# Tuning a minibinder against a sulfite oxidase-like protein

The target is a sulfite oxidase-like oxidoreductase from Halalkaliarchaeum: MTHDSAAATVTVRGDRTILLADTPAVREEYGWESRRFTIHCHTGRIVTGRWAGVPLGPAIEAADFPDDTTHVLATGGDGHRACIEIGPTLDGLVGFVCEEIDRGHDDEFDDDWRDTPRLLSPDIDSARTVRDVVAITALSLTSEEDPETYEAIV

The starting design is a 73-residue minibinder: PERIARLAAAVLRAEPPDVDEELVLASFRAADTDTPSGRLAWFRRFYDRNLGADDRERSGRVHLPFYRELRRQ

The predicted pose of the binder on its target:
Amino acid sequence: MTHDSAAATVTVRGDRTILLADTPAVREEYGWESRRFTIHCHTGRIVTGRWAGVPLGPAIEAADFPDDTTHVLATGGDGHRACIEIGPTLDGLVGFVCEEIDRGHDDEFDDDWRDTPRLLSPDIDSARTVRDVVAITALSLTSEEDPETYEAIV
Amino acid sequence: PERIARLAAAVLRAEPPDVDEELVLASFRAADTDTPSGRLAWFRRFYDRNLGADDRERSGRVHLPFYRELRRQ
């Protein structure tokens, strides 16, 4: 037996919790955008692609993040965790569809970039563009706290 | 258009902020702020350059409030 998995969902957790999915209801309520992102890897590689999905600003508002939120914790199904500043995240996207990778390569790196849902944001590196993202959770860190202590980069 | 820059200045003012409203307005006019994404990018860049690169807690506390003020307009 192998059952087909339902469409992937992403839980957004602030003071309220909402679920995102590639459905007409979610698209109508939070929006649906096709956007290009340029992603810088710490190896120096640059990847540009286009993804379609739900804009994070409206989702964050619907989840009622506290005003003092400094970061989000993005969790992937494989145990990957990234801690990302709230500023860039507000202009981010949960990409449910990878429409294009500009390099046009068919090499093995393109396989990872097509894994969705994916957290996308300006001004974050490739390790923080969490693939197979399942949760995005509000965090309020003090200046004494190190965001990297929340991370598990797989 | 200048209303958005004044909102940004108001959000950035906490005691004792060093922000000059005229500096905020000038920076806003020079940037590509015609779209919501452009306004958010401008605010992040202005903040990082001028006010809070070394205060992570304060940086977090201004971005969501600014976003919320933008949505209310």

The site is rich in acids. It takes in the target's helical residues around Glu61 and from Ile86 to Asp91, plus loops around Asp67, Asp123 and Ser143. The binder meets it with helices 3 and 4. All structures and binding changes here are computed, and none has been checked by measurement.

1. The Ser37Gly+Arg61Pro variant's predicted grip on the target is looser than the starting design's. Binder Ser37 loses its hydrogen bond to target Asp91. Binder position 61 trades the target's Asp68 for Thr70, Thr142 and Ser143, and proline may strain helix 4. The binder shifts, and its Arg44 swaps a salt bridge with target Asp123 for one with Glu85.

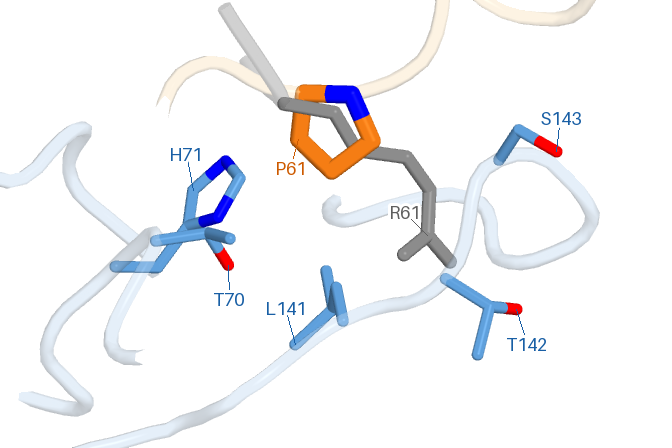
Arg61Pro near target Thr70, Thr142 and Ser143, with the old binder laid onto the new pose (old side chain gray, new orange, target residues blue). These views use one predicted model apiece and draw its polar contacts as dashes; the text goes by what most predictions agree on, which may be fewer bonds.

2. With Gly60His+His63Tyr, the complex is predicted to form far less readily. In helix 4, Gly60 only grazed the target, whereas histidine lies against its Thr70 and hydrogen-bonds to its Glu85. Binder Tyr63 rests on target Gly87 as histidine did. The added bond does not rescue the pair, perhaps because there is little room for bulk.

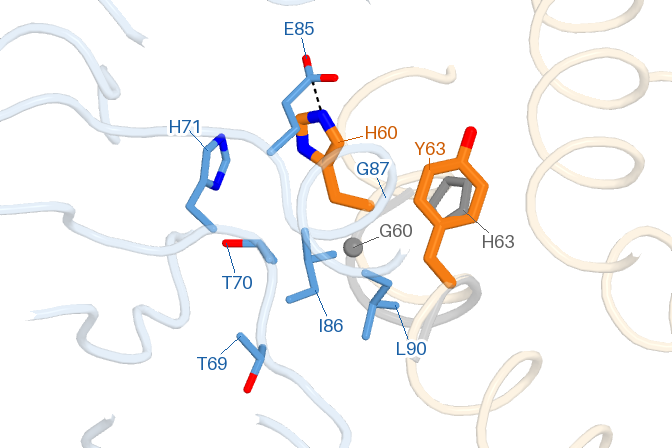
Gly60His+His63Tyr with target Thr70, Glu85 and Gly87.

3. Asp34Gly+Glu57Gln is thought to leave the binder better able to bind, and becomes the running best. Loop position 34 has no steady contact either way. In helix 4, Gln57 keeps target Thr142 but lets go of Ser143. Both mutations remove a negative charge, which plausibly suits an acidic site, though neither is tested alone.

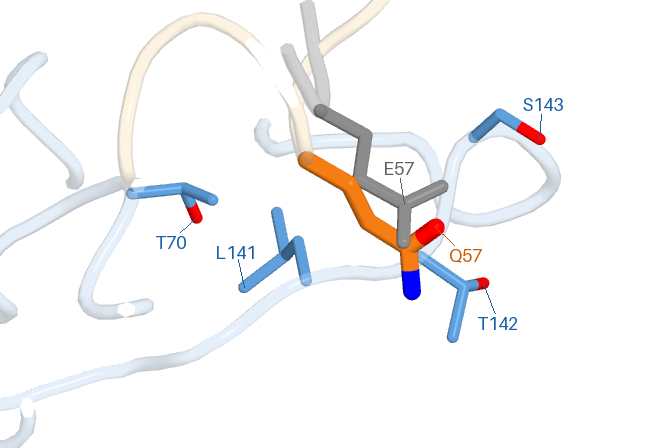
Glu57Gln beside target Thr142 and Ser143.

4. For Arg44Leu+Arg56Phe+Gly60Leu, predicted affinity is far below the running best's. In helix 3, Leu44 still touches target Gly87 but gives up Pro88 and the Asp123 salt bridge. In helix 4, Phe56 loses target Pro147, while Leu60 presses against target Thr70 and Glu85. Lost positive charge and crowding at position 60 could both contribute.

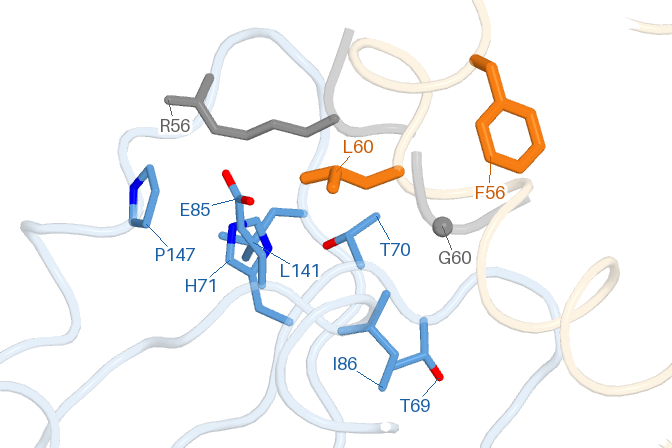
Gly60Leu and Arg56Phe with target Thr70, Glu85 and Pro147.

5. Introducing Ala9Val+Arg58Ala leaves predicted affinity about unchanged, and neither mutation is kept. These positions, in helices 1 and 4, have no steady target contact before or after. Binder Leu40 slips off target Asp91 at little apparent cost.

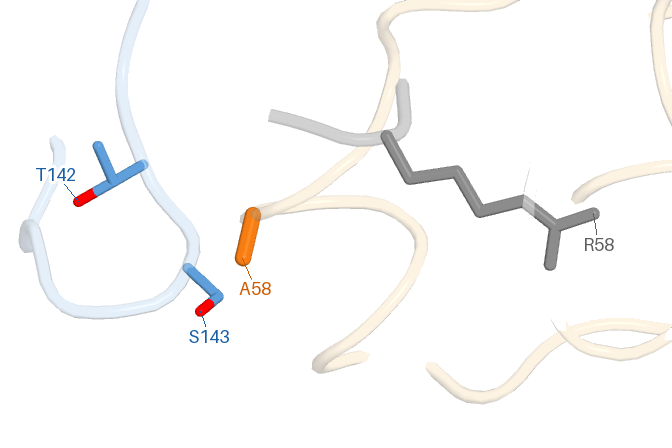
Arg58Ala with target Thr142 and Ser143, the old binder laid onto the new pose.

6. The Arg68Glu+Arg71Leu variant's modelled grip is far looser, and it cannot be placed reliably on the target. In helix 4, Arg68 had formed salt bridges with target Glu61 and Asp67 and a hydrogen bond to the Phe65 backbone, while Arg71 leaned on that same Glu61. A glutamate among these acids would probably be repelled.

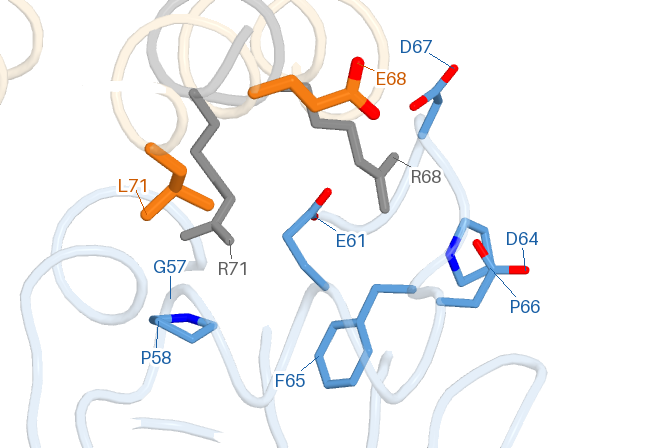
Arg68Glu+Arg71Leu laid onto the earlier pose, near target Glu61, Phe65 and Asp67.

7. With Leu40Gln+Arg56Thr+Tyr67Val, the complex is expected to form far less readily, and its arrangement is uncertain. Binder Leu40 had touched target Asp91, and Arg56 target Pro147. The binder's Tyr67 ring in helix 4 had covered target Gly57, Glu61 and Leu90, a span valine is probably too short for. The blame cannot be divided among the mutations.

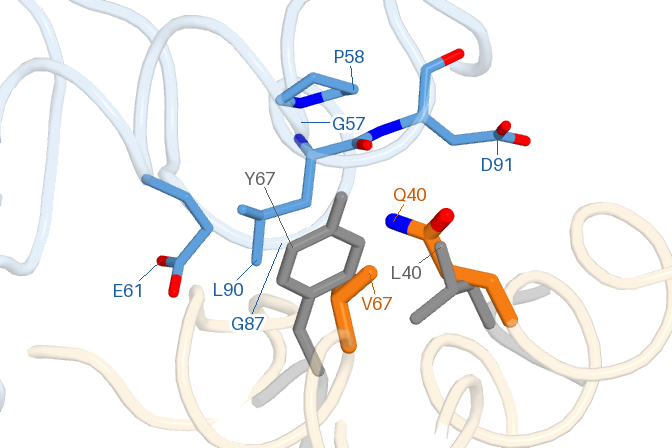
Tyr67Val and Leu40Gln laid onto the earlier pose, near target Gly57, Glu61, Leu90 and Asp91.

8. Arg44Val+Arg68Gln is predicted to leave the binder far less able to bind, with no dependable binding position. The old arginines paired with separate acidic patches on the target, Arg44 with Asp123 and Arg68 with Glu61 and Asp67. Neutral replacements cannot make those salt bridges.

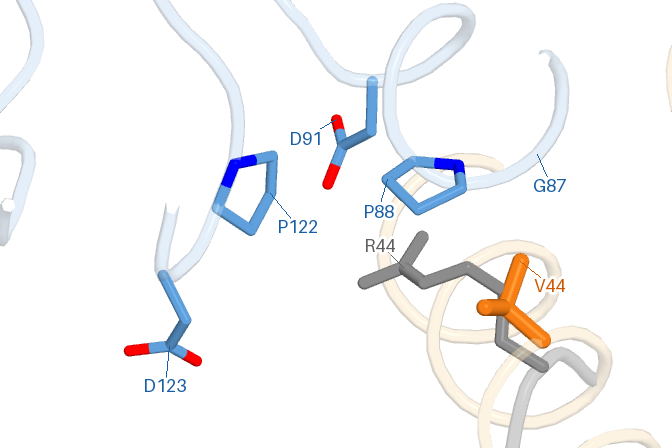
Arg44Val with target Gly87, Pro88 and Asp123.

9. Computed affinity for Arg44Lys+Gln57Leu is far lower than for the running best, and the model settles on no convincing complex. Lysine keeps the charge but lacks arginine's broad, flat tip, which may matter near target Pro88 and Asp123. Leucine also replaces a polar side chain beside target Thr142, so lysine is not necessarily at fault.

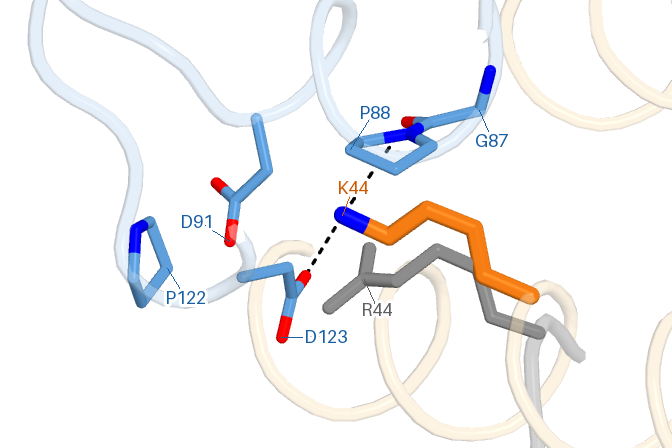
Arg44Lys with target Gly87, Pro88 and Asp123.

10. Introducing Pro16Ala+Leu25Arg+Ala53Asp increases predicted affinity, making this the running best. Position 25 is in helix 2 and the others are in loops, and none touches the target steadily before or after. Elsewhere, binder Arg61 gains target Thr70 and a hydrogen bond to the Leu141 backbone, while Leu40 leaves target Asp91. Any benefit appears to be indirect.

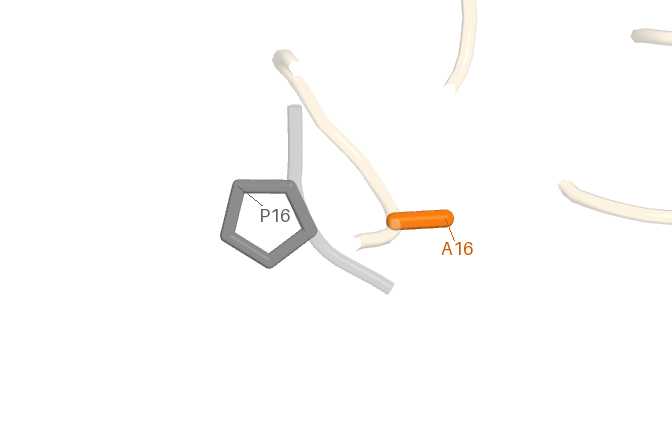
Pro16Ala, with no target residue close enough to draw.

11. The Arg68Met+Arg71Trp variant's predicted grip is far looser. Binder Met68 touches target Glu61 and Leu90, and Trp71 spreads over the target's Gly57, Pro58, Glu61 and Leu90. But Arg68's salt bridges and backbone hydrogen bond are gone, the binder shifts, and its Arg44 lifts off target Gly87 and Pro88. Extra nonpolar packing seems a poor substitute for charge pairing here.

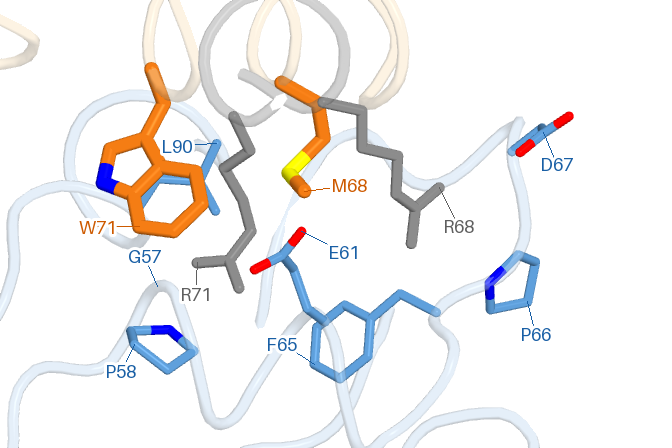
Arg68Met+Arg71Trp with target Pro58, Glu61, Asp67 and Leu90.

12. With Pro36Met+Pro65Asp, the complex is predicted to form more readily, and both mutations carry forward. Pro65 had only brushed target Asp67, and neither new residue makes steady contact. Removing prolines from helices 3 and 4 may let them settle better. Binder Leu40 regains target Asp91, Arg44 adds Pro122 and Arg56 adds Thr70, while binder Arg61 loses its contacts.

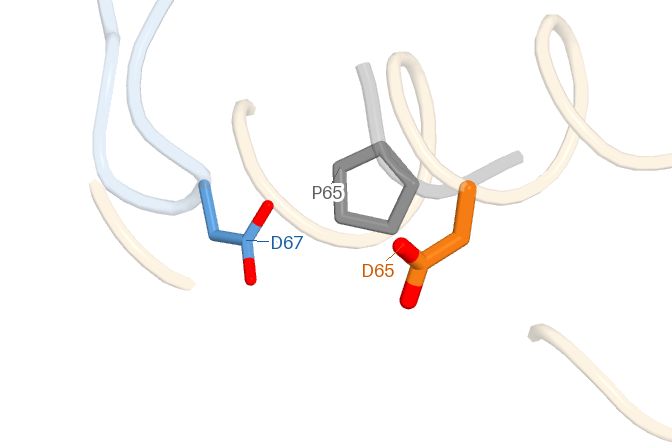
Pro65Asp near target Asp67.

13. Ser37Ala+Gln57Arg is thought to leave the binder less able to bind. Gln57, by now resting on target Thr70 and hydrogen-bonding to Ser140, gives way to an arginine that forms a salt bridge with target Asp68 and bonds to the Ser140 and Leu141 backbone. Binder Ala37, however, cannot hydrogen-bond to target Asp91. That loss may outweigh the gains, or arginine may fit less well than its contacts suggest.

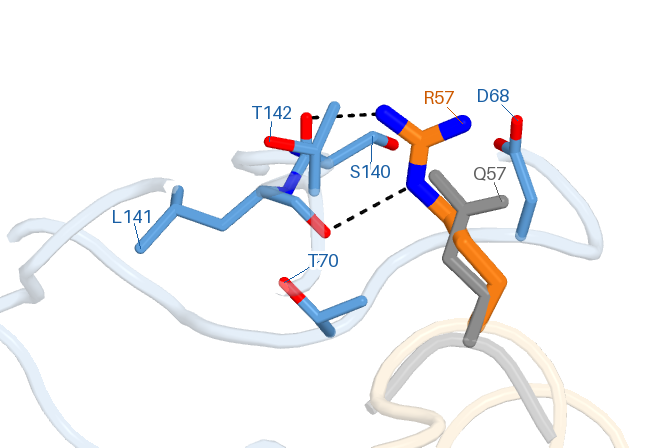
Gln57Arg with target Asp68, Thr70, Ser140 and Leu141.

14. For Leu64Gly+Arg68Tyr, predicted affinity is far below the running best's, and no trustworthy placement emerges. Binder Leu64 had nestled against target Asp67, Ile86 and Leu90. Glycine removes that packing and may loosen helix 4, while tyrosine cannot replace Arg68's salt bridges.

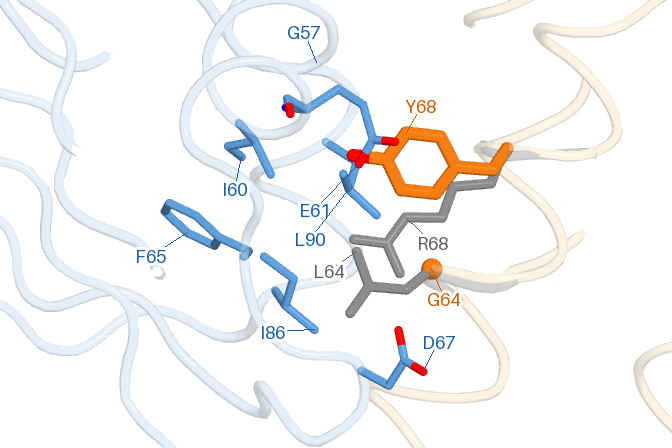
Leu64Gly+Arg68Tyr laid onto the earlier pose, near target Glu61, Asp67, Ile86 and Leu90.

15. Introducing Leu40Tyr+Arg44Gln sharply decreases predicted affinity. Both new side chains hydrogen-bond to the target's Gly87 backbone, and Tyr40 touches its Leu90 as well as Asp91. Position 44 loses its packing and its salt bridge to target Asp123, and binder Ser37 and Gln57 lose their hydrogen bonds. The new neutral bonds apparently do not compensate.

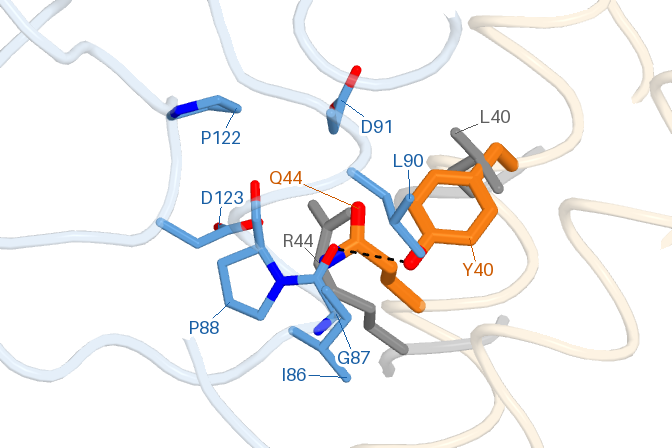
Leu40Tyr+Arg44Gln with target Gly87, Leu90, Asp91 and Asp123.

16. The Arg44Tyr+Asp54Thr+Gln57Arg variant's modelled grip is far looser. Tyr44 keeps target Gly87 and Pro88 but loses Pro122 and Asp123, whose salt bridge passes to binder Arg45. Loop position 54 loses its backbone hydrogen bond to target Ser143, and Arg57 finds no steady partner this time. Binder Arg56, Arg68 and Arg71 also shed contacts, so the damage looks widespread.

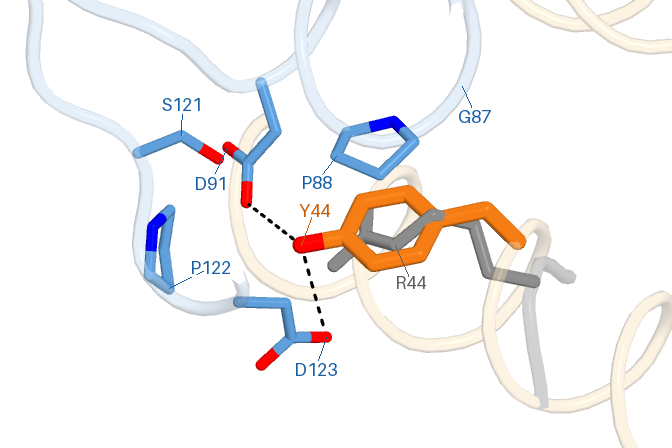
Arg44Tyr with target Gly87, Pro88, Pro122 and Asp123.

The best design overall is variant 12, which carries Pro16Ala+Leu25Arg+Asp34Gly+Pro36Met+Ala53Asp+Glu57Gln+Pro65Asp. It is predicted to bind far better than the start, with a confidently modelled interface: PERIARLAAAVLRAEAPDVDEELVRASFRAADTGTMSGRLAWFRRFYDRNLGDDDRQRSGRVHLDFYRELRRQ

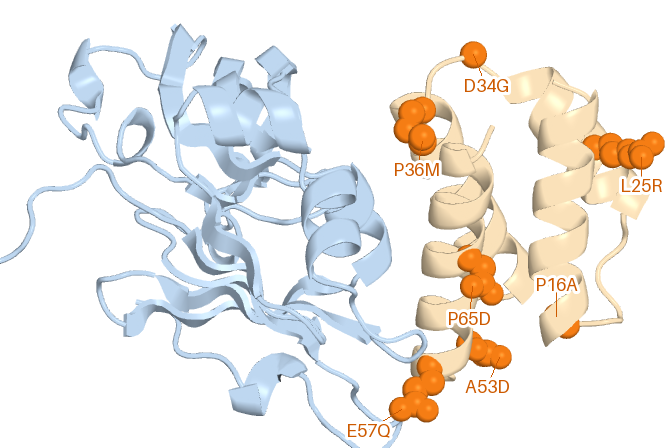
The final complex, with the target pale blue, the binder pale orange and side chains that differ from the start as orange spheres.

The predictions favor arginine at binder position 44, lying over target Gly87 and Pro88 to reach Asp123, and at position 68, pairing with target Glu61 and Asp67. Every variant replacing either fares far worse, although each also changes something else. Binder Leu64 and Tyr67 supply nonpolar packing around target Leu90, and Arg71 rests on target Glu61.

The favored polar contacts are binder Ser37 with target Asp91, a neutral Gln57 with target Ser140, and Asp54 and Arg56 along the target's loop around Ser143. The models argue against bulk at binder position 60, shrinking Leu64 or Tyr67, and trading salt bridges for nonpolar surface. Of the mutations kept, only Glu57Gln steadily touches the target. What this site seems to favor is preserving those anchors while adjusting the charge and backbone around them.